The target is a DUF2190 family protein from Gammaproteobacteria: MRIADGNKIDLTAPIGGFIKDVPAKYGSLIVVPNYSAKEGQVVSCTYRGLFDGPIKAGDSPTFTGEDAYFHDGEFTKTLPVGDGAVTVPVGVFIDNGVLLMGFSVSG

The starting binder is an antibody Fv: VH: QVQLQESGPGLVAPSQSLSITCTVSGFSLTSSKINWVRQPPGKGLEWLGMISYFGNTYYNSALKSRLSISKDNSKSQVFLKMNSLHTDDTARYYCARESPYDPGYWGQGTTVTVSS VL: DIVLTQSPASLSASVGETVTITCRASGNIDTDIAWYQQKQGKSPQLLVYYAGFLADGVPSRFSGSGSGTQYSLKINSLQPDDFGSYYCQHLDPPRTFGGGTKLEIK

Structure prediction before any mutation:
Amino acid sequence: MRIADGNKIDLTAPIGGFIKDVPAKYGSLIVVPNYSAKEGQVVSCTYRGLFDGPIKAGDSPTFTGEDAYFHDGEFTKTLPVGDGAVTVPVGVFIDNGVLLMGFSVSG
Amino acid sequence: QVQLQESGPGLVAPSQSLSITCTVSGFSLTSSKINWVRQPPGKGLEWLGMISYFGNTYYNSALKSRLSISKDNSKSQVFLKMNSLHTDDTARYYCARESPYDPGYWGQGTTVTVSS
Amino acid sequence: DIVLTQSPASLSASVGETVTITCRASGNIDTDIAWYQQKQGKSPQLLVYYAGFLADGVPSRFSGSGSGTQYSLKINSLQPDDFGSYYCQHLDPPRTFGGGTKLEIK
Repeated sequence: MRIADGNKIDLTAPIGGFIKDVPAKYGSLIVVPNYSAKEGQVVSCTYRGLFDGPIKAGDSPTFTGEDAYFHDGEFTKTLPVGDGAVTVPVGVFIDNGVLLMGFSVSG
Repeated sequence: QVQLQESGPGLVAPSQSLSITCTVSGFSLTSSKINWVRQPPGKGLEWLGMISYFGNTYYNSALKSRLSISKDNSKSQVFLKMNSLHTDDTARYYCARESPYDPGYWGQGTTVTVSS
Repeated sequence: DIVLTQSPASLSASVGETVTITCRASGNIDTDIAWYQQKQGKSPQLLVYYAGFLADGVPSRFSGSGSGTQYSLKINSLQPDDFGSYYCQHLDPPRTFGGGTKLEIK
């Protein structure tokens, strides 16, 4: 049974809350909250589509479809390293944004 | 320490172009958006436009045909250009930082006077 | 474009009073609003973003609220440092400011 449309999901905002349009890791998923919410509030989040967001300082993506990773609240073309780093791409740099694919990024 | 400083021409003739540079320090332009706002003498605030993390730009609808915003991440500089100046473009021009988790930081502004 | 009607345009109040400034939007803005304080001769400073989130370093006597087309900034227990001008701003591009509220000491 379909519960929702394929690009959005209602989530309970975690400790620290959600900020509208700021990408965040929620479990194994990268989500973009559609509204700001304090901890415990339910908010619609988008998990697929083309998004803008913070990028790691010193990165210079060319937006040619190169792999995009998400680390410490920022997008990067550099494979993250260290304990708990997500080493699976979250999407690709293209069309002057990041195209989120909606896959699990368990790290 | 976060700082923004606007540098502009001061006095400009009508019909000419305005160029203002916002020089930032204490943060990266890749992790912040920069807004441009002006304030005519004794009047309220007017949003001009902004440039986002990846360089996407957004403009005030009434001014869009005359405005251009760009940046150089490596120089920590954001540029505002406005063409076809009128005397009612006389104002104090501000750049302001916007980031996901920080309060907004504003430069002190630079005054531009458009006069013959 | 969203038009913000800010009221009152000016307000006189005494230290220790509680005041409320309102901002009405010409259409639903879904909490996409910020509040700024500007003291004479100074740059604006962010007080509240996304209707109800207090900016870092802003005293808790400031609060924002609202939904849909109606929003307010409340200042409890006014201090001498709170006098100045206040602006609301719609945050979804193209962005627009309210006309401002001048808060003066009585």

Residues are numbered sequentially along each chain, not by an antibody scheme. The structures are models, and every binding outcome is a prediction drawn from them, not a measurement.

The site has two parts. Heavy-chain CDR-H1 and CDR-H2 meet the target's Asp52–Ile55 loop and a largely nonpolar patch around Phe63, Phe93, Asn96, Gly97 and Val98. CDR-H3 and the light chain meet the target's loops around Ile19–Val22 and Tyr35–Lys38.

## Trial 1: heavy-chain Y53K

Tyr53 in CDR-H2 lies against the target's Asp52, Gly53 and Pro54. Is Y53K a predicted upgrade over the starting design?

No, it's a large downgrade, and the variant cannot be placed reliably on the target. Lysine might seem suited to Asp52, but probably cannot replace a flat ring lying along glycine and proline.

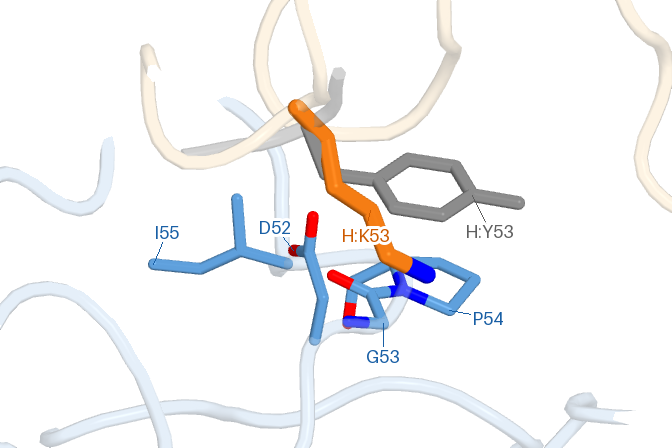
Heavy-chain Y53K, laid onto the earlier pose, beside target Asp52 to Ile55, with the old side chain gray, the new one orange and target residues blue. In every panel, a dashed line is a polar contact in that particular model; only those that persist from model to model count as bonds in the text.

## Trial 2: heavy-chain Y53A

Is predicted binding lost when Y53A trims the same tyrosine to a methyl group?

Yes, it declines steeply, again with no trustworthy pose. Alanine adds no charge, so the missing ring is the likeliest explanation for both results.

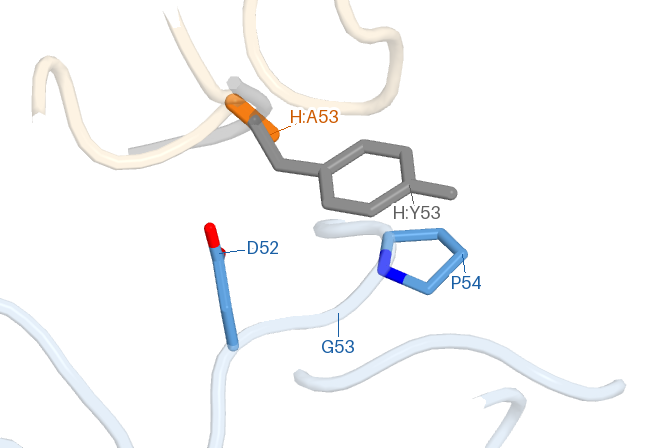
Heavy-chain Y53A, laid onto the earlier pose, beside target Asp52, Gly53 and Pro54.

## Trial 3: light-chain D30E

Asp30 in CDR-L1 rests against the target's Tyr35. Should D30E be considered a predicted gain in binding?

No, it's about neutral, and the starting design stays. The longer acid only grazes Tyr35, suggesting that this contact contributes little.

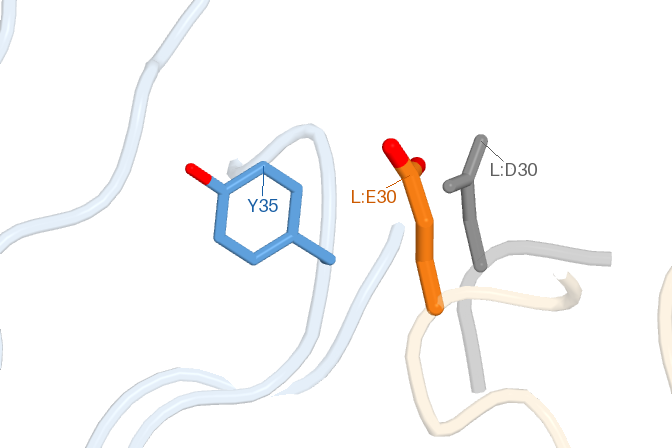
Light-chain D30E beside target Tyr35.

## Trial 4: heavy-chain F54K

Phe54 in CDR-H2 nestles among the target's Asp52, Ile55, Phe63, Phe93, Asn96, Gly97 and Val98, with a backbone hydrogen bond involving Asn96. Would you expect F54K to help engage the target?

No, it should hinder engagement badly, and no dependable pose emerges. Burying a charge among these mostly nonpolar neighbors is probably costly.

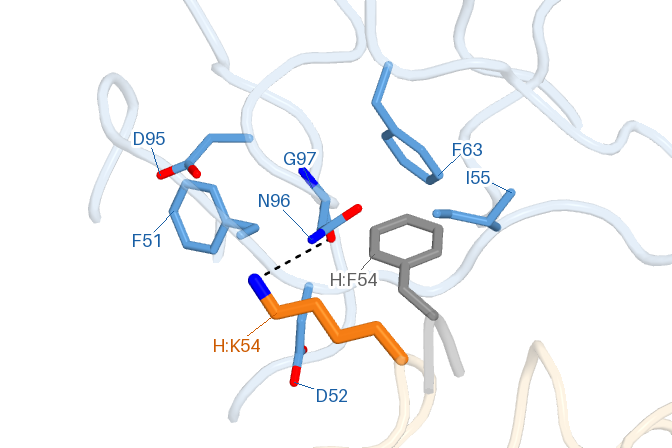
Heavy-chain F54K among target residues including Asp52, Ile55, Phe63 and Asn96.

## Trial 5: heavy-chain S52H+F54R

Ser52 hydrogen-bonds to the target's Asp52, and Phe54 occupies the nonpolar patch. Is S52H+F54R a predicted upgrade?

No, it's a large downgrade with an uncertain pose. Histidine may crowd Asp52, and arginine may repeat lysine's problem, but their effects cannot be separated.

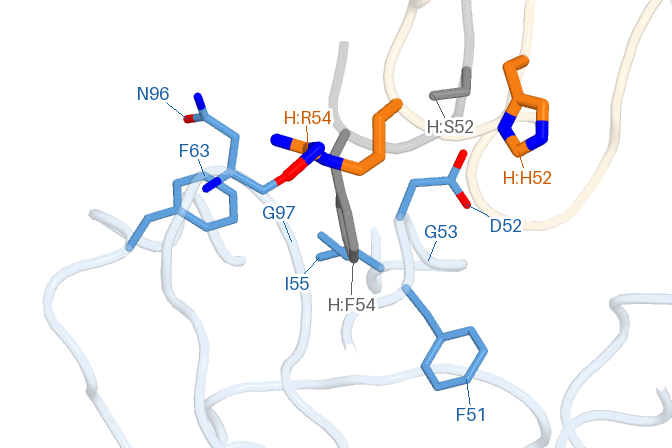
Heavy-chain S52H+F54R near target Asp52, Ile55, Phe63 and Asn96.

## Trial 6: light-chain G52N+F53Y

In CDR-L2, Gly52 brushes the target's Lys38, while Phe53 touches Ile19, Ser36, Ala37 and Lys38. Is predicted binding lost with G52N+F53Y?

No, it's gained, and this becomes the best design so far. Asn52 makes no lasting contact and Tyr53 keeps only Lys38, so the contacts don't explain the gain, and neither replacement can take the credit alone.

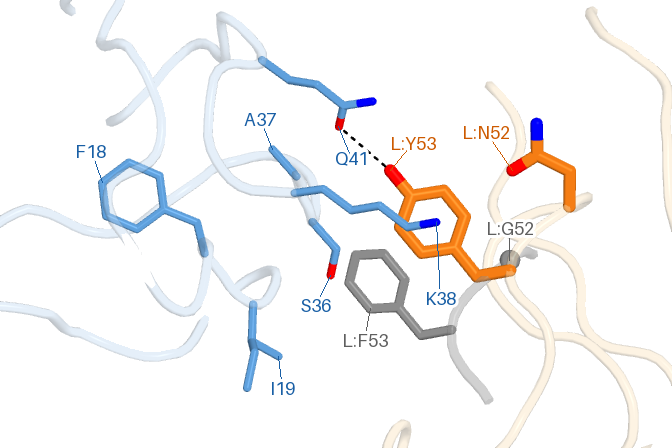
Light-chain G52N+F53Y near target Ile19, Ser36, Ala37 and Lys38.

## Trial 7: heavy-chain Y101R

Tyr101 in CDR-H3 now leans on the target's Ile19. Should Y101R count as a predicted gain in binding?

No, it loses binding and is set aside. Arginine finds no stable partner, probably because a flexible, charged side chain covers isoleucine less well than a ring does.

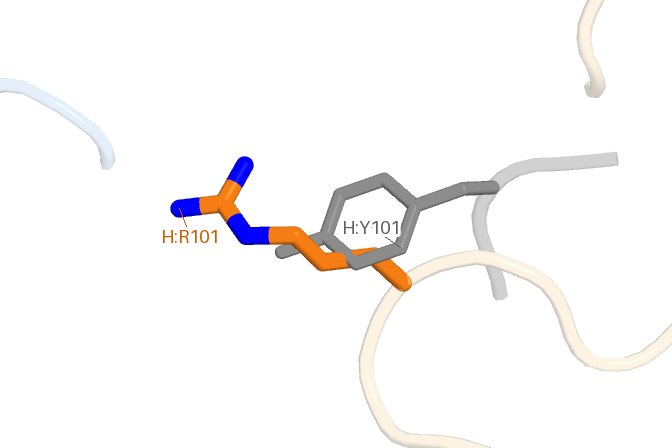
Heavy-chain Y101R, with the old binder laid onto the new pose and no target residue close enough to draw.

## Trial 8: heavy-chain F54M

In the current model, Phe54 touches the target's Asp52, Gly53, Ile55, Phe63 and Asn96–Val98, and its backbone hydrogen-bonds to Asp52. Would you expect F54M to help engagement?

Yes, it should help, and it is carried forward. Methionine keeps those contacts and also reaches Phe75 and Phe93, although heavy-chain Asn56 loses a hydrogen bond to Asn96. Flexible like lysine but uncharged, it may fit the patch more closely than a rigid ring.

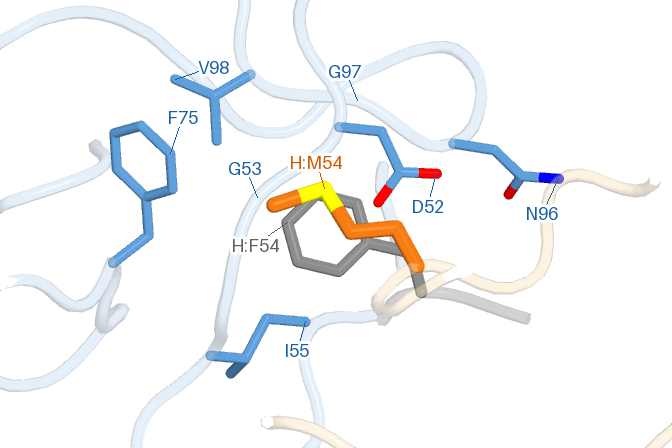
Heavy-chain F54M among target residues including Ile55, Phe75, Asn96 and Val98.

## Trial 9: heavy-chain S52G

S52G removes the serine hydroxyl that bonds to the target's Asp52. Is it a predicted upgrade over the best design so far?

No, it's a large downgrade, leaving the pose in doubt. Glycine cannot supply that hydrogen bond and may also loosen CDR-H2.

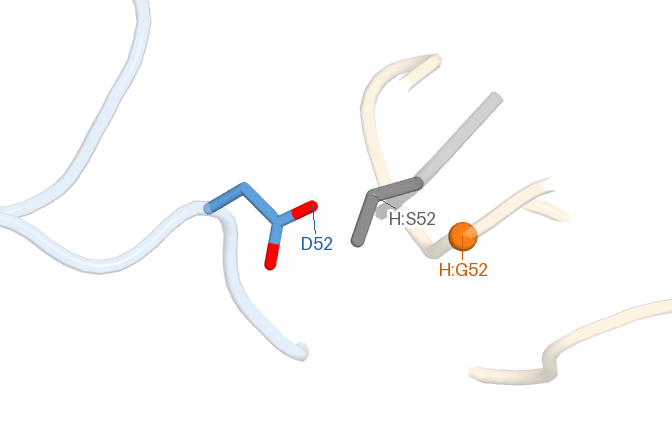
Heavy-chain S52G beside target Asp52.

## Trial 10: light-chain N52G+Y53F

Asn52 has no regular target partner, while Tyr53 touches Lys38 and now hydrogen-bonds to its backbone. Is predicted binding lost when N52G+Y53F restores the original light chain?

No, it's gained, and the reversal is kept. Phe53 touches Ile19 and Lys38, Gly52 skims Lys38, and light-chain Asp92 no longer sits near the target's like-charged Asp21. These shifts may help, but the opposite swap also won in trial 6. The preference could depend on heavy-chain Met54, added in between, or reflect uncertainty in the predictions.

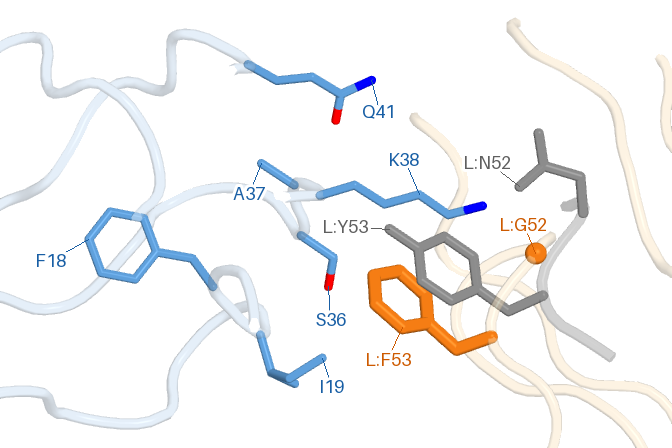
Light-chain N52G+Y53F near target Ile19, Ser36, Ala37 and Lys38.

## Trial 11: light-chain D30H

Asp30 has no persistent target contact at this stage. Should D30H be considered a predicted gain in binding?

No, it's about neutral, so aspartate stays. Histidine settles against the target's Tyr35 without evident benefit, again suggesting a peripheral contact.

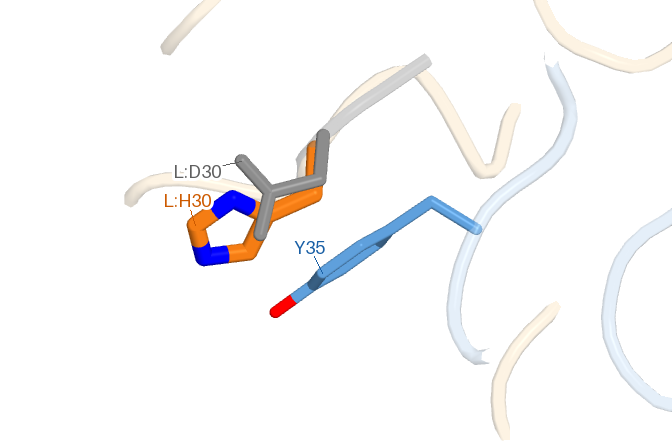
Light-chain D30H beside target Tyr35.

## Trial 12: heavy-chain G55R

Gly55, next to Met54 in CDR-H2, makes no consistent contact with the target. Would you expect G55R to help engagement?

Yes, it should help, and it joins the best design so far. Arginine only brushes the target's Asn96, and Met54 loses touch with Phe75, so the contacts offer no clear reason.

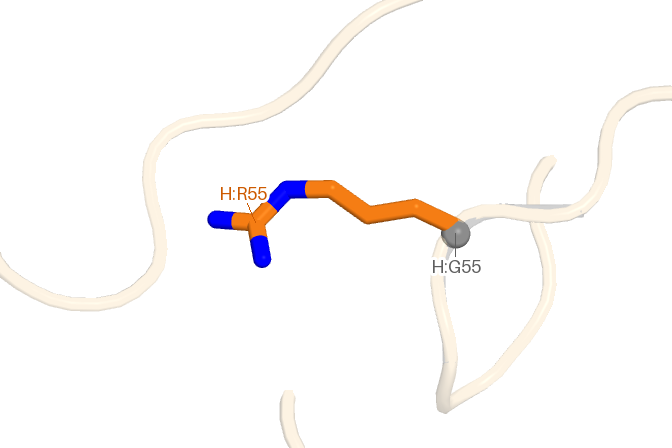
Heavy-chain G55R, with no target residue close enough to draw.

## Trial 13: heavy-chain M54Y

Met54 touches the target's Asp52, Gly53, Ile55, Phe63 and Asn96–Val98, keeping its backbone bond to Asp52. Is M54Y a predicted upgrade?

No, it's a large downgrade. Tyrosine retains only Phe63, and heavy-chain Asn56 loses its bond to the Asn96 backbone. Since phenylalanine fit here earlier, the added hydroxyl probably makes the ring too long or too polar.

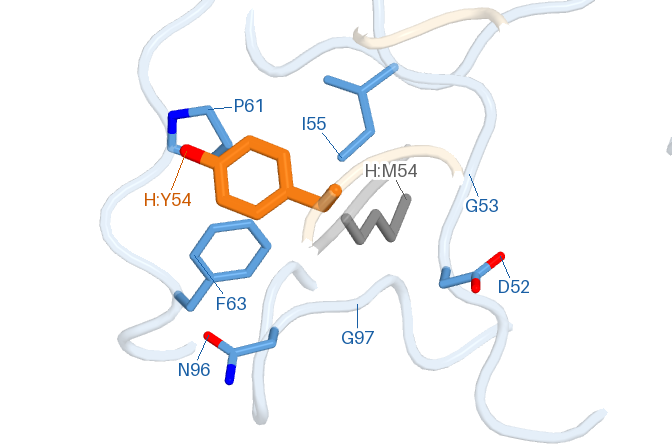
Heavy-chain M54Y near target residues including Asp52, Ile55, Phe63 and Asn96.

## Trial 14: heavy-chain T30M+Y53I

Thr30 in CDR-H1 rests on the target's Ile55 and hydrogen-bonds to its backbone through both main chain and side chain. Tyr53 covers Asp52 to Pro54. Is predicted binding lost with T30M+Y53I?

Yes, it declines sharply. Met30 stays against Ile55 but lacks the hydroxyl's bond. Ile53 touches Gly53 to Ile55 and makes a backbone bond to Asp52. Elsewhere, heavy-chain Ser28 leaves the target's Ala57, and light-chain Tyr50 and Phe53 leave Ile19. Losing the ring fits trials 1 and 2, but either replacement could be responsible.

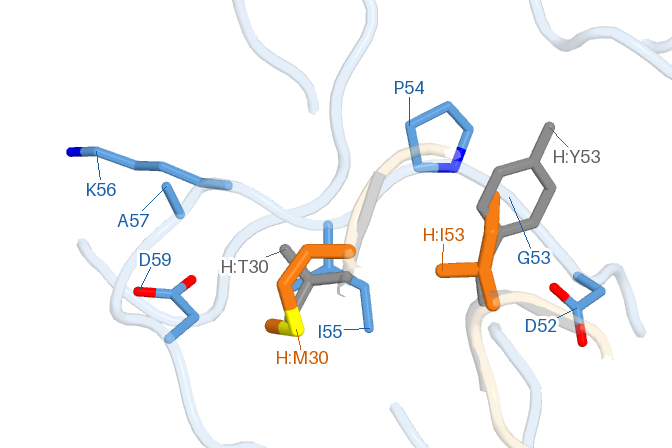
Heavy-chain T30M+Y53I along the target loop from Asp52 to Asp59.

## Trial 15: heavy-chain N56Q

Asn56 in CDR-H2 now hydrogen-bonds to the target's Asp52 and the backbone of Asn96. Should N56Q count as a predicted gain in binding?

No, it loses binding. Glutamine keeps the Asn96 bond but merely touches Asp52, perhaps being too long to bridge both. Heavy-chain Tyr101 also leaves Val22, and a new salt bridge from light-chain Asp92 to the target's Lys20 does not compensate.

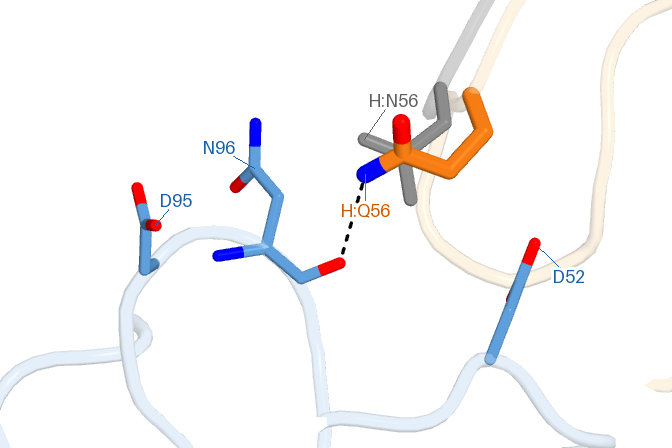
Heavy-chain N56Q near target Asp52, Asp95 and Asn96.

## Trial 16: heavy-chain S52N

Ser52 still hydrogen-bonds to the target's Asp52. Would you expect S52N to help engagement?

No, it should hinder it severely, and the pose becomes unreliable. Asparagine can donate hydrogen bonds too, so together with the glycine result this suggests a need for both serine's hydroxyl and its small size.

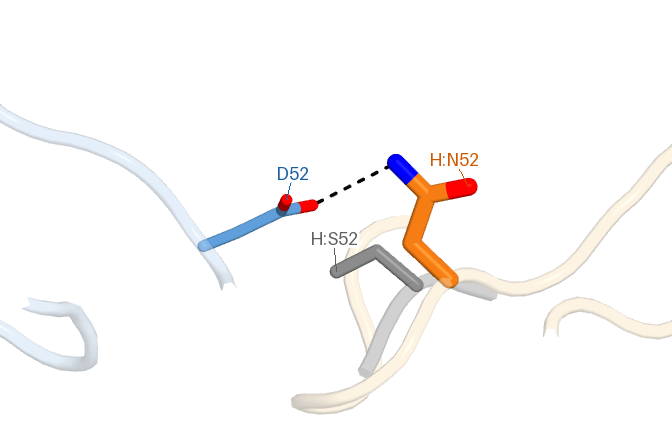
Heavy-chain S52N beside target Asp52.

## The resulting design

The best design overall comes from trial 12 and carries heavy-chain F54M+G55R with the original light chain. It is predicted to bind far better than the starting design, with a confidently modeled interface.

Its sequence is: VH: QVQLQESGPGLVAPSQSLSITCTVSGFSLTSSKINWVRQPPGKGLEWLGMISYMRNTYYNSALKSRLSISKDNSKSQVFLKMNSLHTDDTARYYCARESPYDPGYWGQGTTVTVSS VL: DIVLTQSPASLSASVGETVTITCRASGNIDTDIAWYQQKQGKSPQLLVYYAGFLADGVPSRFSGSGSGTQYSLKINSLQPDDFGSYYCQHLDPPRTFGGGTKLEIK

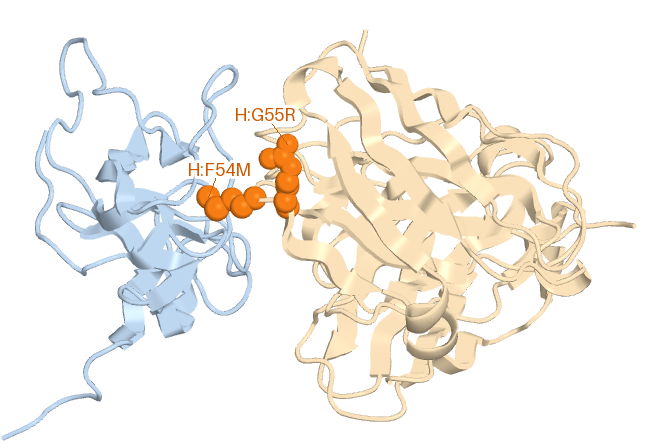
The whole final complex, with the target pale blue, the binder pale orange and side chains that differ from the start as orange spheres.

## What this target wants

The predictions favor an interface built on heavy-chain CDR-H2: a small hydroxyl at Ser52 for the target's Asp52, a ring at Tyr53 along Gly53 and Pro54, and a short amide at Asn56 bridging Asp52 and Asn96. Position 54 does best with a nonpolar side chain against Ile55, Phe63 and Val98, methionine ahead of phenylalanine. Arginine is favored over glycine at 55, for unclear reasons.

Around this core, heavy-chain Thr30 bonds to the target's Ile55 backbone, though it is never tested alone, and heavy-chain Tyr101 covers Ile19 and Val22. Light-chain Tyr50 and Phe53 also meet Ile19, and light-chain Asp32 forms a salt bridge with Lys20. Light-chain position 30 appears tolerant, while the evidence at light-chain 52 and 53 is mixed.

In the heavy chain, the predictions argue against resizing Ser52, removing the ring at 53, placing a positive charge or tyrosine at 54, lengthening Asn56 and putting arginine at 101.